User: The target is a DUF7344 domain-containing protein from Halobacteria.

Target sequence: MPETESSTLELDTVFALLSESRRRYLLYHFLENDVGNVENLSARIAAWEADSSVREVDEDDRRGVAVSLIHNHMPRLADHDVLEYDDRNGDAVTTPTFEKLRPFLEQARAQEGTSTVPDRSQLSVLYSTPPPEPYPPESGEADGEEPASPEDD

Starting binder: QDEEEEMIKMAKKMLEKLEEFFEEKLEEAGGDPEKLKKIKKLKKIFEAILKAFVEQYLEEENQ

This is the structural model for those sequences.
């Protein structure tokens, strides 16, 4: 499929961009926000991966997330024109191309459940009356780290 | 008409790529239940993405 413009998203590209759980959670932030910064996002993603609050995030985890955002995820998204990323200050903003990705992100988020939405986590106090079964948060997080880590160096 | 044929062809091509990708991941997993669980989760996400793509196309055609 020859594409003459680099701003068009192919379905293959959508699958590749959404194959890693960390990159999916990064993109879910932009479903609710047009702007993000690597420093804030790395802390929030690390908290989500650890199922903890941002204040309790392990610094090594936050740093590992930040490294992956700076060197892998943000550049890759910028290469596909999904975000505009300024690597000098860590700011990223959505583009019109992001809007083409939005419906796919909505479906992916629905499949992963509500625990992947930070703002909905804040509102989950109102939804904290789930079914009366206690279930510790172990089965969801353990799954999300490697399903599609391509080894493409 | 030609647009519908292109959509069906693209969706079929994507399904074939998903099947090949999934078959490779299953072989790499070697029956490991943890790896199988991760593969199933990703497959559901990709299937939902493909479904959304097709449904959007069909709804826009019916508008």

Model: Every structure described here, and every gain, loss or lack of change in binding, is a computational estimate rather than a measurement.

User: What happens on mutating the binder's lysine 38 to glutamate and isoleucine 49 to valine?

Model: Both lie in helix 2, where Lys38 has no lasting target contact and Ile49 rests against the target's Phe15, Leu18 and Phe104. Predicted affinity is higher, so this design becomes the reference, the base for further mutations. The binder shifts, with Glu38 meeting target Thr129 and Val49 keeping both phenylalanines. A smaller hydrophobic side chain may fit better, though either mutation could be responsible.

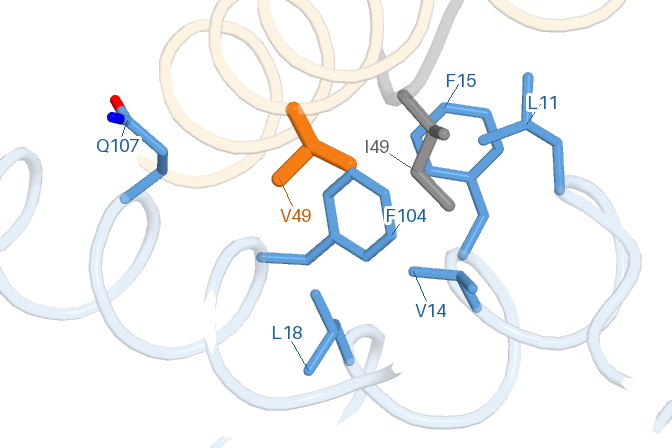
Isoleucine 49 to valine near target Phe15, Leu18 and Phe104, with the old side chain gray, the new one orange and target residues blue. The close-ups each come from a single predicted structure, whose polar contacts are dashed; some don't hold up in repeat predictions, and the text doesn't count them.

User: What about lysine 41 to serine with glutamine 56 to lysine?

Model: In helix 2, Lys41 lies against target Glu112, while Gln56 grazes target Pro103 and Phe104. Predicted binding is reduced, and the reference stands. In a shifted pose, Lys56 contacts Pro103, but Ser41 has no steady partner. Serine may be too short to reach Glu112.

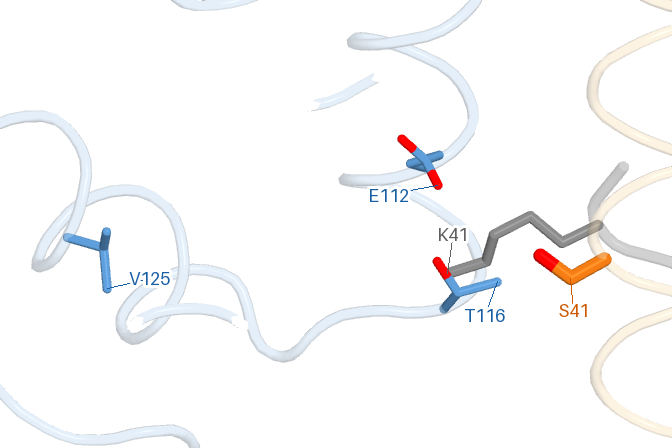
Lysine 41 to serine, with target Glu112, Thr116 and Val125.

User: And lysine 44 to proline?

Model: Lys44, in helix 2, only brushes target Gln111. The modelled interaction gets stronger, making this the reference. Pro44 sits against Gln111 as the binder moves, and Val49, Leu50 and Phe53 gain target Ala108, Leu11 and Glu10, respectively. Binder Met14, Lys41 and Ile45 lose target Phe15, Glu112 and Arg24. Proline usually disrupts helices, but here a local distortion may seat the binder better.

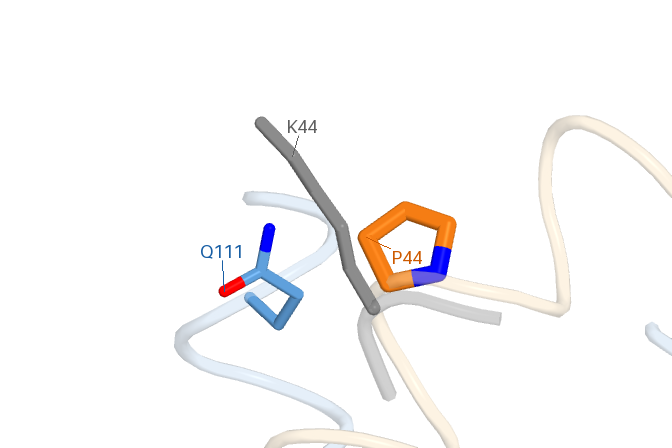
Lysine 44 to proline beside target Gln111.

User: How do leucine 50 to phenylalanine and phenylalanine 53 to leucine fare?

Model: Both helix 2 residues touch target Leu11, and Phe53 also meets target Glu10 and Phe104. Predicted affinity is much lower, so the swap is dropped. Phe50 finds no stable contact and Leu53 loses Glu10, although binder Val49 gains target Phe15. The ring may fit poorly at position 50, but the two effects are not separated.

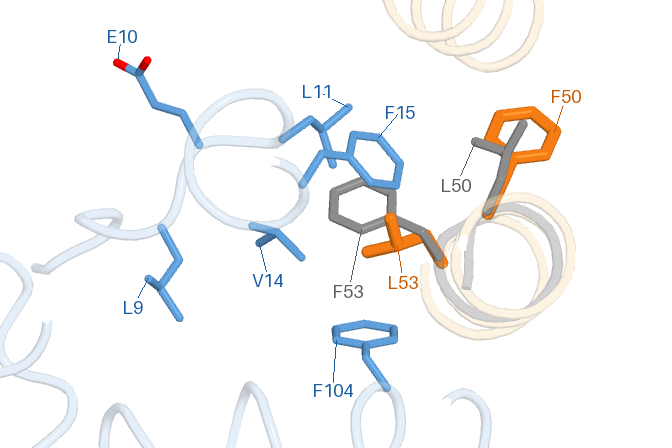
Leucine 50 to phenylalanine and phenylalanine 53 to leucine, near target Glu10, Leu11, Phe15 and Phe104.

User: What does lysine 17 to leucine do?

Model: Lys17, in helix 1, lies along target Leu11 and Asp12, forming a salt bridge with the latter. The mutation is predicted to be strongly deleterious and is not kept. Leu17 hardly reaches Leu11, and binder Leu50 loses that residue. Leucine cannot pair with aspartate's negative charge, which probably explains much of the cost.

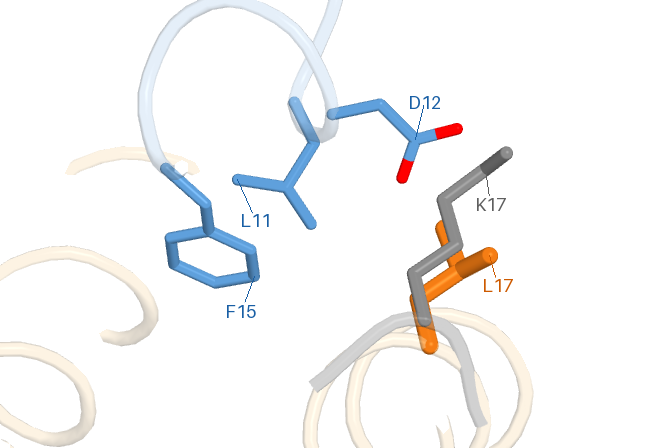
Lysine 17 to leucine, with target Leu11, Asp12 and Phe15.

User: What about the binder's leucine 18 to asparagine?

Model: This helix 1 leucine presses on target Phe15. Predicted binding is far weaker, so leucine stays. Asn18 only skims the ring, while binder Val49 and Phe53 lose target Ala108 and Glu10. A short polar amide is probably poor cover for an aromatic surface.

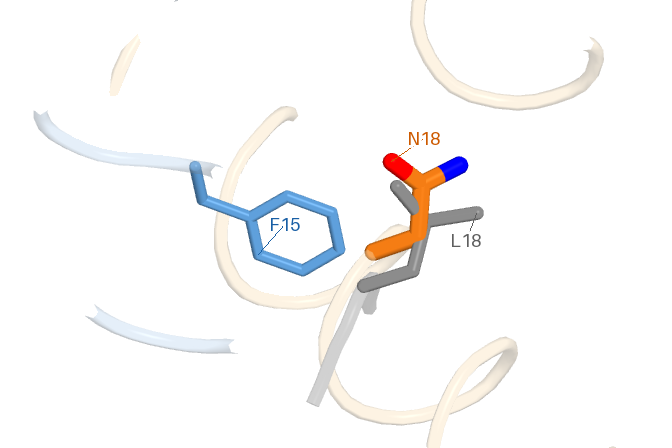
Binder leucine 18 to asparagine beside target Phe15.

User: And methionine 14 to glutamine?

Model: Met14, in helix 1, contacts target Leu11. The modelled interaction gets weaker, and the reference holds. Gln14 still touches Leu11, but the binder repositions: Val49 trades target Ala108 for Phe15, and Leu50 and Phe53 lose target Leu11 and Glu10. Glutamine has a similar length, but its polar tip may suit a leucine neighbor less well.

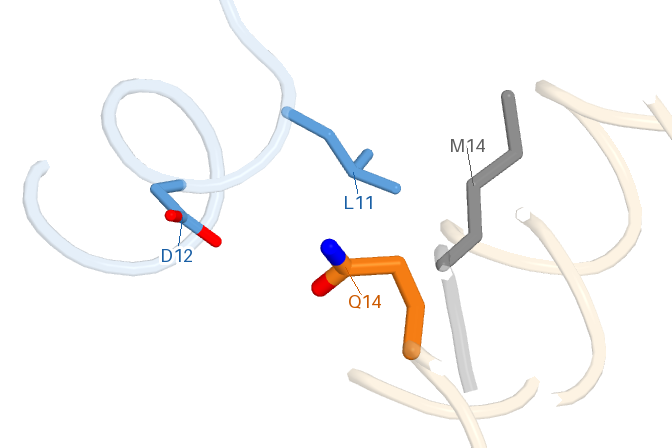
Methionine 14 to glutamine near target Leu11 and Asp12.

User: What comes of the binder's leucine 18 to tryptophan with phenylalanine 53 to histidine?

Model: The leucine covers target Phe15, and the phenylalanine meets target Glu10, Leu11 and Phe104. Predicted binding is sharply reduced, so neither mutation is retained. Trp18 keeps Phe15, while His53 loses Glu10. Binder Ala52 gains target Gln107, and binder Leu50 leaves Leu11. Tryptophan may be too bulky, or histidine too polar.

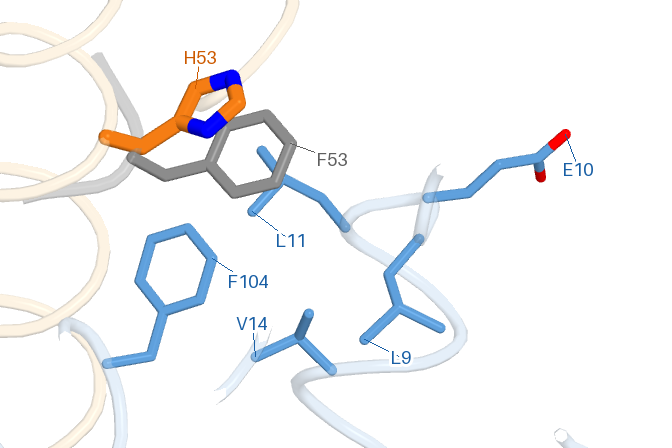
Phenylalanine 53 to histidine, with target Glu10, Leu11 and Phe104.

User: How does alanine 48 to glycine turn out?

Model: Ala48, in helix 2, lightly touches target Gln107 and Gln111. Predicted affinity is lower, and alanine remains. Gly48 makes the same faint contacts, but the pose changes and binder Val49 loses target Ala108. Glycine's flexibility may loosen the helix.

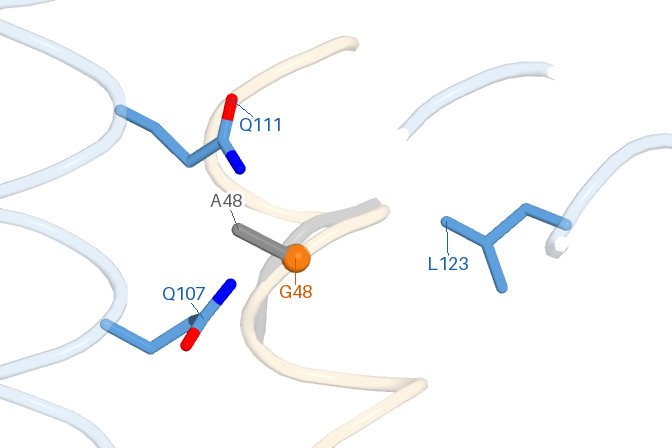
Alanine 48 to glycine near target Gln107 and Gln111, with the old binder overlaid on the new pose.

User: What about glutamate 38 to asparagine and leucine 50 to isoleucine?

Model: In the current reference, Glu38 has no steady partner and Leu50 touches target Leu11. The pair is predicted to be highly deleterious and is discarded. Asn38 stays unengaged, while Ile50 switches to target Phe15. Binder Ala48 gains target Gln107, but binder Ile45 and Val49 lose target Gln111 and Ala108. Isoleucine's branching near the backbone may disturb packing, and asparagine may destabilize the helix.

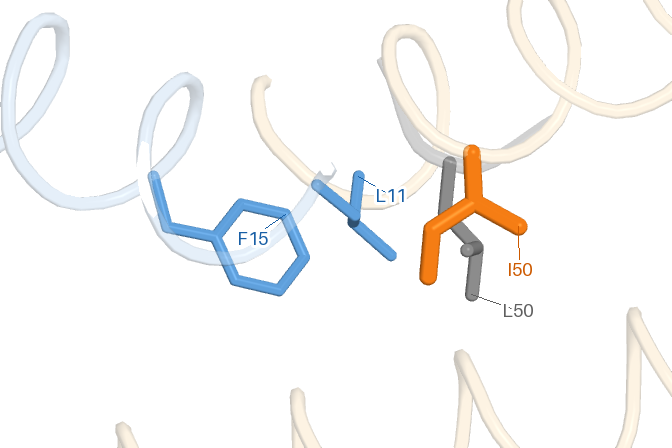
Leucine 50 to isoleucine, with target Leu11 and Phe15.

User: And methionine 14 to leucine with lysine 17 to arginine?

Model: Both original residues contact target Leu11, and Lys17 pairs with target Asp12. The modelled interaction gets much weaker, leaving the reference in place. Arg17 preserves the salt bridge without the packing, and Leu14 scarcely reaches Leu11. Helix 2 gains contacts at target Phe15 and Gln107 but loses others at Glu10, Leu11 and Ala108. Keeping the charge seems insufficient when the surrounding fit changes.

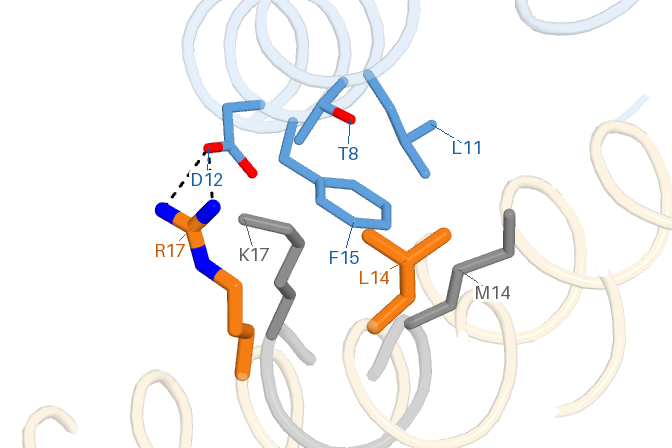
Methionine 14 to leucine and lysine 17 to arginine, near target Leu11, Asp12 and Phe15.

User: What happens with lysine 17 to glutamate and phenylalanine 53 to leucine?

Model: Lys17 engages target Leu11 and Asp12, while Phe53 spans target Glu10, Leu11 and Phe104. Predicted affinity is far lower, and the design is set aside. Glu17 retains only Leu11, Leu53 only Phe104, and binder Pro44 loses target Gln111. Replacing a salt bridge with like charges is a likely cause, though Leu53 may contribute.

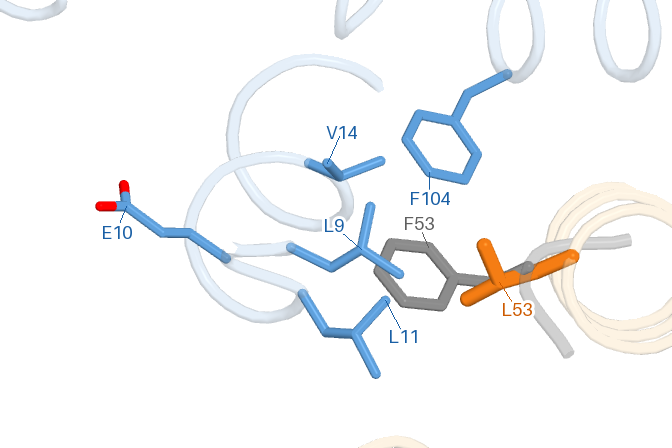
Phenylalanine 53 to leucine among target Glu10, Leu11 and Phe104.

User: How about phenylalanine 21 to methionine and leucine 42 to tyrosine?

Model: Phe21 in helix 1 lies against target Phe15 and Ser19, and Leu42 in helix 2 also meets Ser19. Predicted binding is greatly reduced, so both mutations are dropped. This binder cannot be placed on the target reliably, leaving no contacts to explain the result.

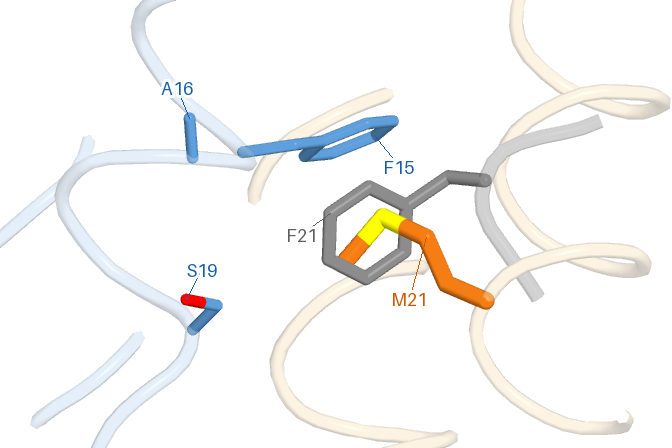
Phenylalanine 21 to methionine, with target Phe15, Ala16 and Ser19.

User: What does lysine 41 to histidine do?

Model: Lys41 no longer has a lasting target contact in the reference. Predicted binding is improved, and this design takes over as the reference. His41 donates or shares a hydrogen bond with target Glu112. Its ring may hold a polar group in place better than flexible lysine does.

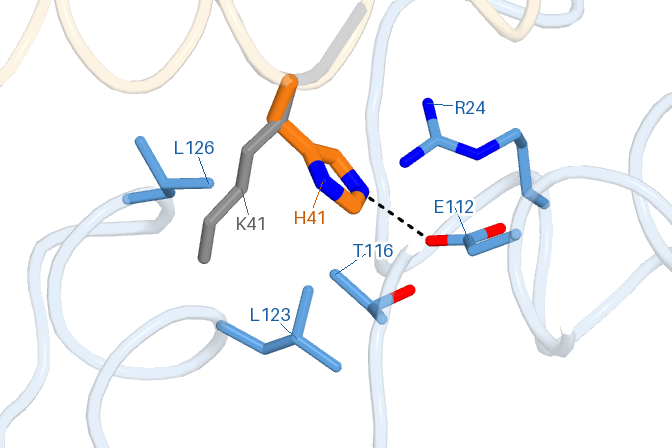
Lysine 41 to histidine near target Arg24, Glu112 and Thr116, with the old binder superimposed on the new pose.

User: And the binder's leucine 18 to phenylalanine with lysine 37 to alanine?

Model: The leucine touches target Phe15, while Lys37 in helix 2 has no regular partner. The pair is predicted to be beneficial, and both mutations enter the reference. Phe18 keeps Phe15, and Ala37 remains unengaged. Binder His41 now also rests against target Glu112, while binder Leu50 loses target Leu11. Contact between two phenyl rings may help, as may alanine's preference for helices.

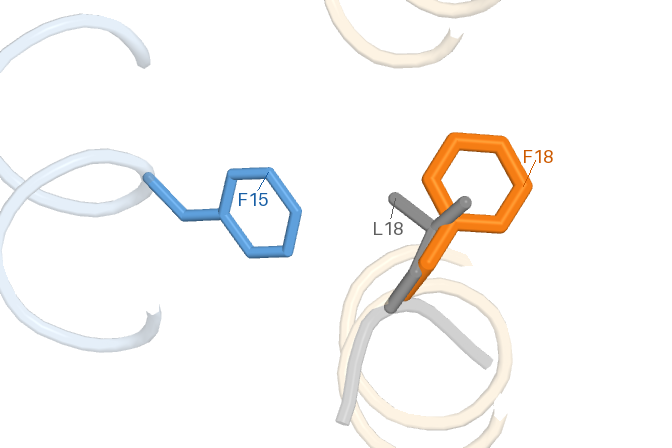
Binder leucine 18 to phenylalanine beside target Phe15.

User: What about alanine 52 to valine with phenylalanine 53 to alanine?

Model: Both helix 2 residues touch target Phe104, and Phe53 also reaches target Glu10 and Leu11. Predicted binding is essentially unchanged, so the reference stays. Ala53 keeps only Phe104, while Val52 adds target Pro103 and Gln107. Binder Ala48 and Val49 gain target Gln107 and Phe15. Either these contacts offset the missing ring, or the ring contributes little.

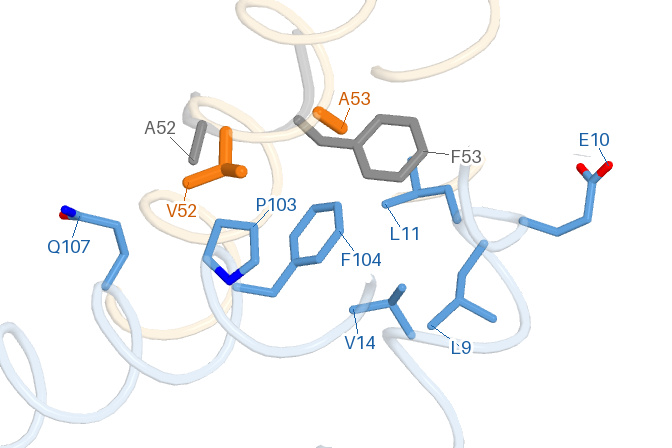
Alanine 52 to valine and phenylalanine 53 to alanine, with target Leu11, Pro103, Phe104 and Gln107.

User: And phenylalanine 53 to alanine alone?

Model: Phe53 again starts against target Glu10, Leu11 and Phe104. The mutation is predicted to be about neutral and is not adopted. Ala53 touches just Phe104, so the ring appears dispensable in this reference, even without valine beside it. That casts suspicion on the accompanying mutations in the earlier position 53 designs that lost ground, though leucine and histidine need not behave like alanine.

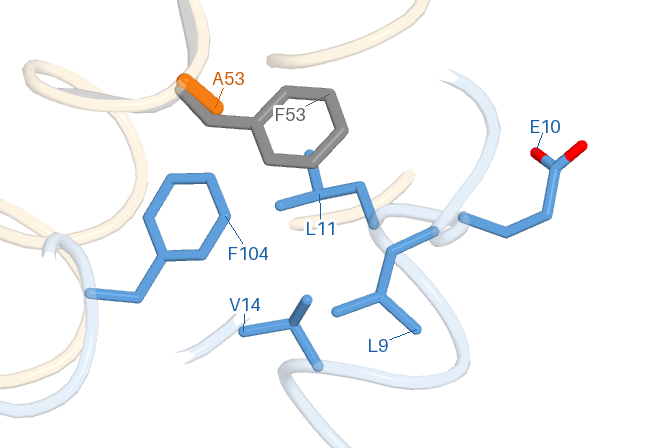
Phenylalanine 53 to alanine near target Glu10, Leu11 and Phe104.

User: How do lysine 17 to arginine and proline 44 to glycine fare?

Model: Lys17 lies along target Leu11 and Asp12, and Pro44 meets target Gln111. Predicted binding is much weaker, and neither mutation is carried forward. Arg17 retains only the Asp12 salt bridge, and Gly44 merely grazes Gln111. Helix 2 gains contacts with target Ser19, Arg24 and Gln107 but loses Glu10. Poorer packing by arginine, a looser backbone at glycine, or both could be responsible.

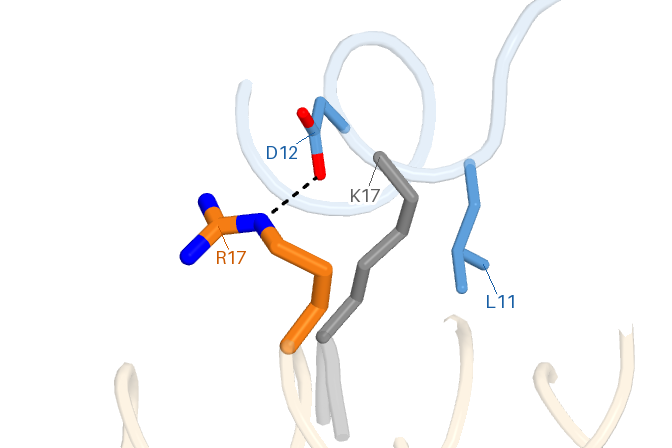
Lysine 17 to arginine beside target Leu11 and Asp12.

User: What about lysine 35 to arginine with alanine 52 to valine?

Model: Lys35, in helix 2, makes no steady target contact, and Ala52 touches target Phe104. Predicted affinity is lower, so the reference is retained. Arg35 remains unengaged, Val52 adds target Pro103 and Gln107, and binder Val49 and Leu50 gain target Phe15, with Leu50 also regaining target Leu11. These added contacts do not explain the decline.

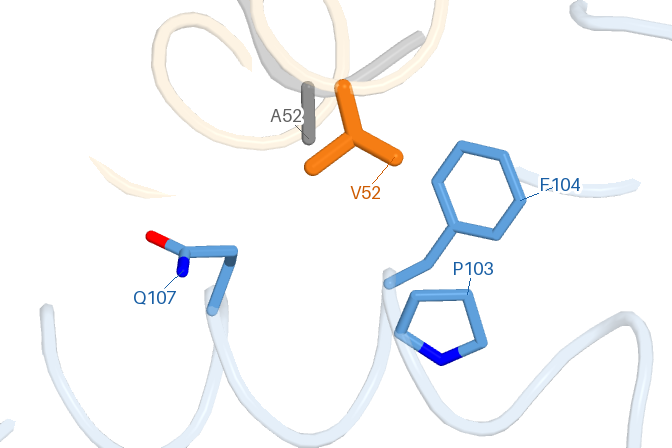
Alanine 52 to valine, with target Pro103, Phe104 and Gln107.

User: Which design is best overall, and what does this target want from a binder?

Model: The best design is: QDEEEEMIKMAKKMLEKFEEFFEEKLEEAGGDPEKLAEIKHLKPIFEAVLKAFVEQYLEEENQ

It carries leucine 18 to phenylalanine, lysine 37 to alanine, lysine 38 to glutamate, lysine 41 to histidine, lysine 44 to proline and isoleucine 49 to valine. Its predicted binding is far stronger than the starting binder's, and its interface is modelled with confidence.

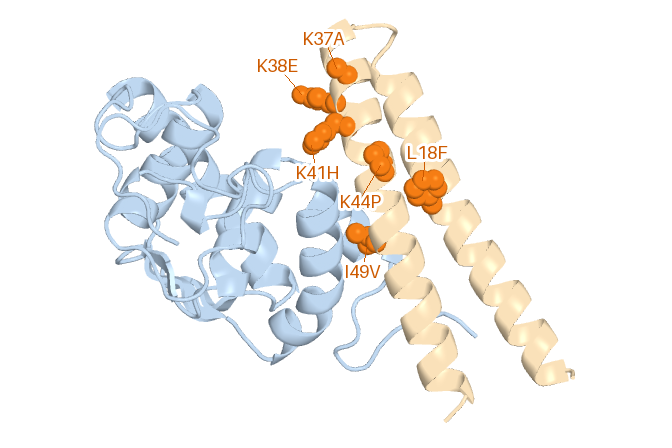
The whole final complex, with the target pale blue, the binder pale orange and side chains that differ from the start as orange spheres.

The predictions favor hydrophobic cover for target Phe15, supplied by binder Phe18, Phe21 and Phe46. Beside it, they favor methionine at binder position 14 against target Leu11, and lysine at 17, which combines packing with a salt bridge to target Asp12. In helix 2, they favor histidine at 41 for a hydrogen bond to target Glu112, and proline at 44 against target Gln111. Binder Ile45 and Val49 add aliphatic packing around target Ala108, although the roles of Ile45 and Phe46 rest on contacts alone. Position 53 tolerates alanine despite its ring's broad contacts.

The predictions disfavor removing the binder's positive charge at 17, placing polar amides at 14 or 18, and putting glycine at 48. Arginine at 17, tryptophan at 18 and replacements for Leu50 also look risky, though that evidence comes only from paired mutations.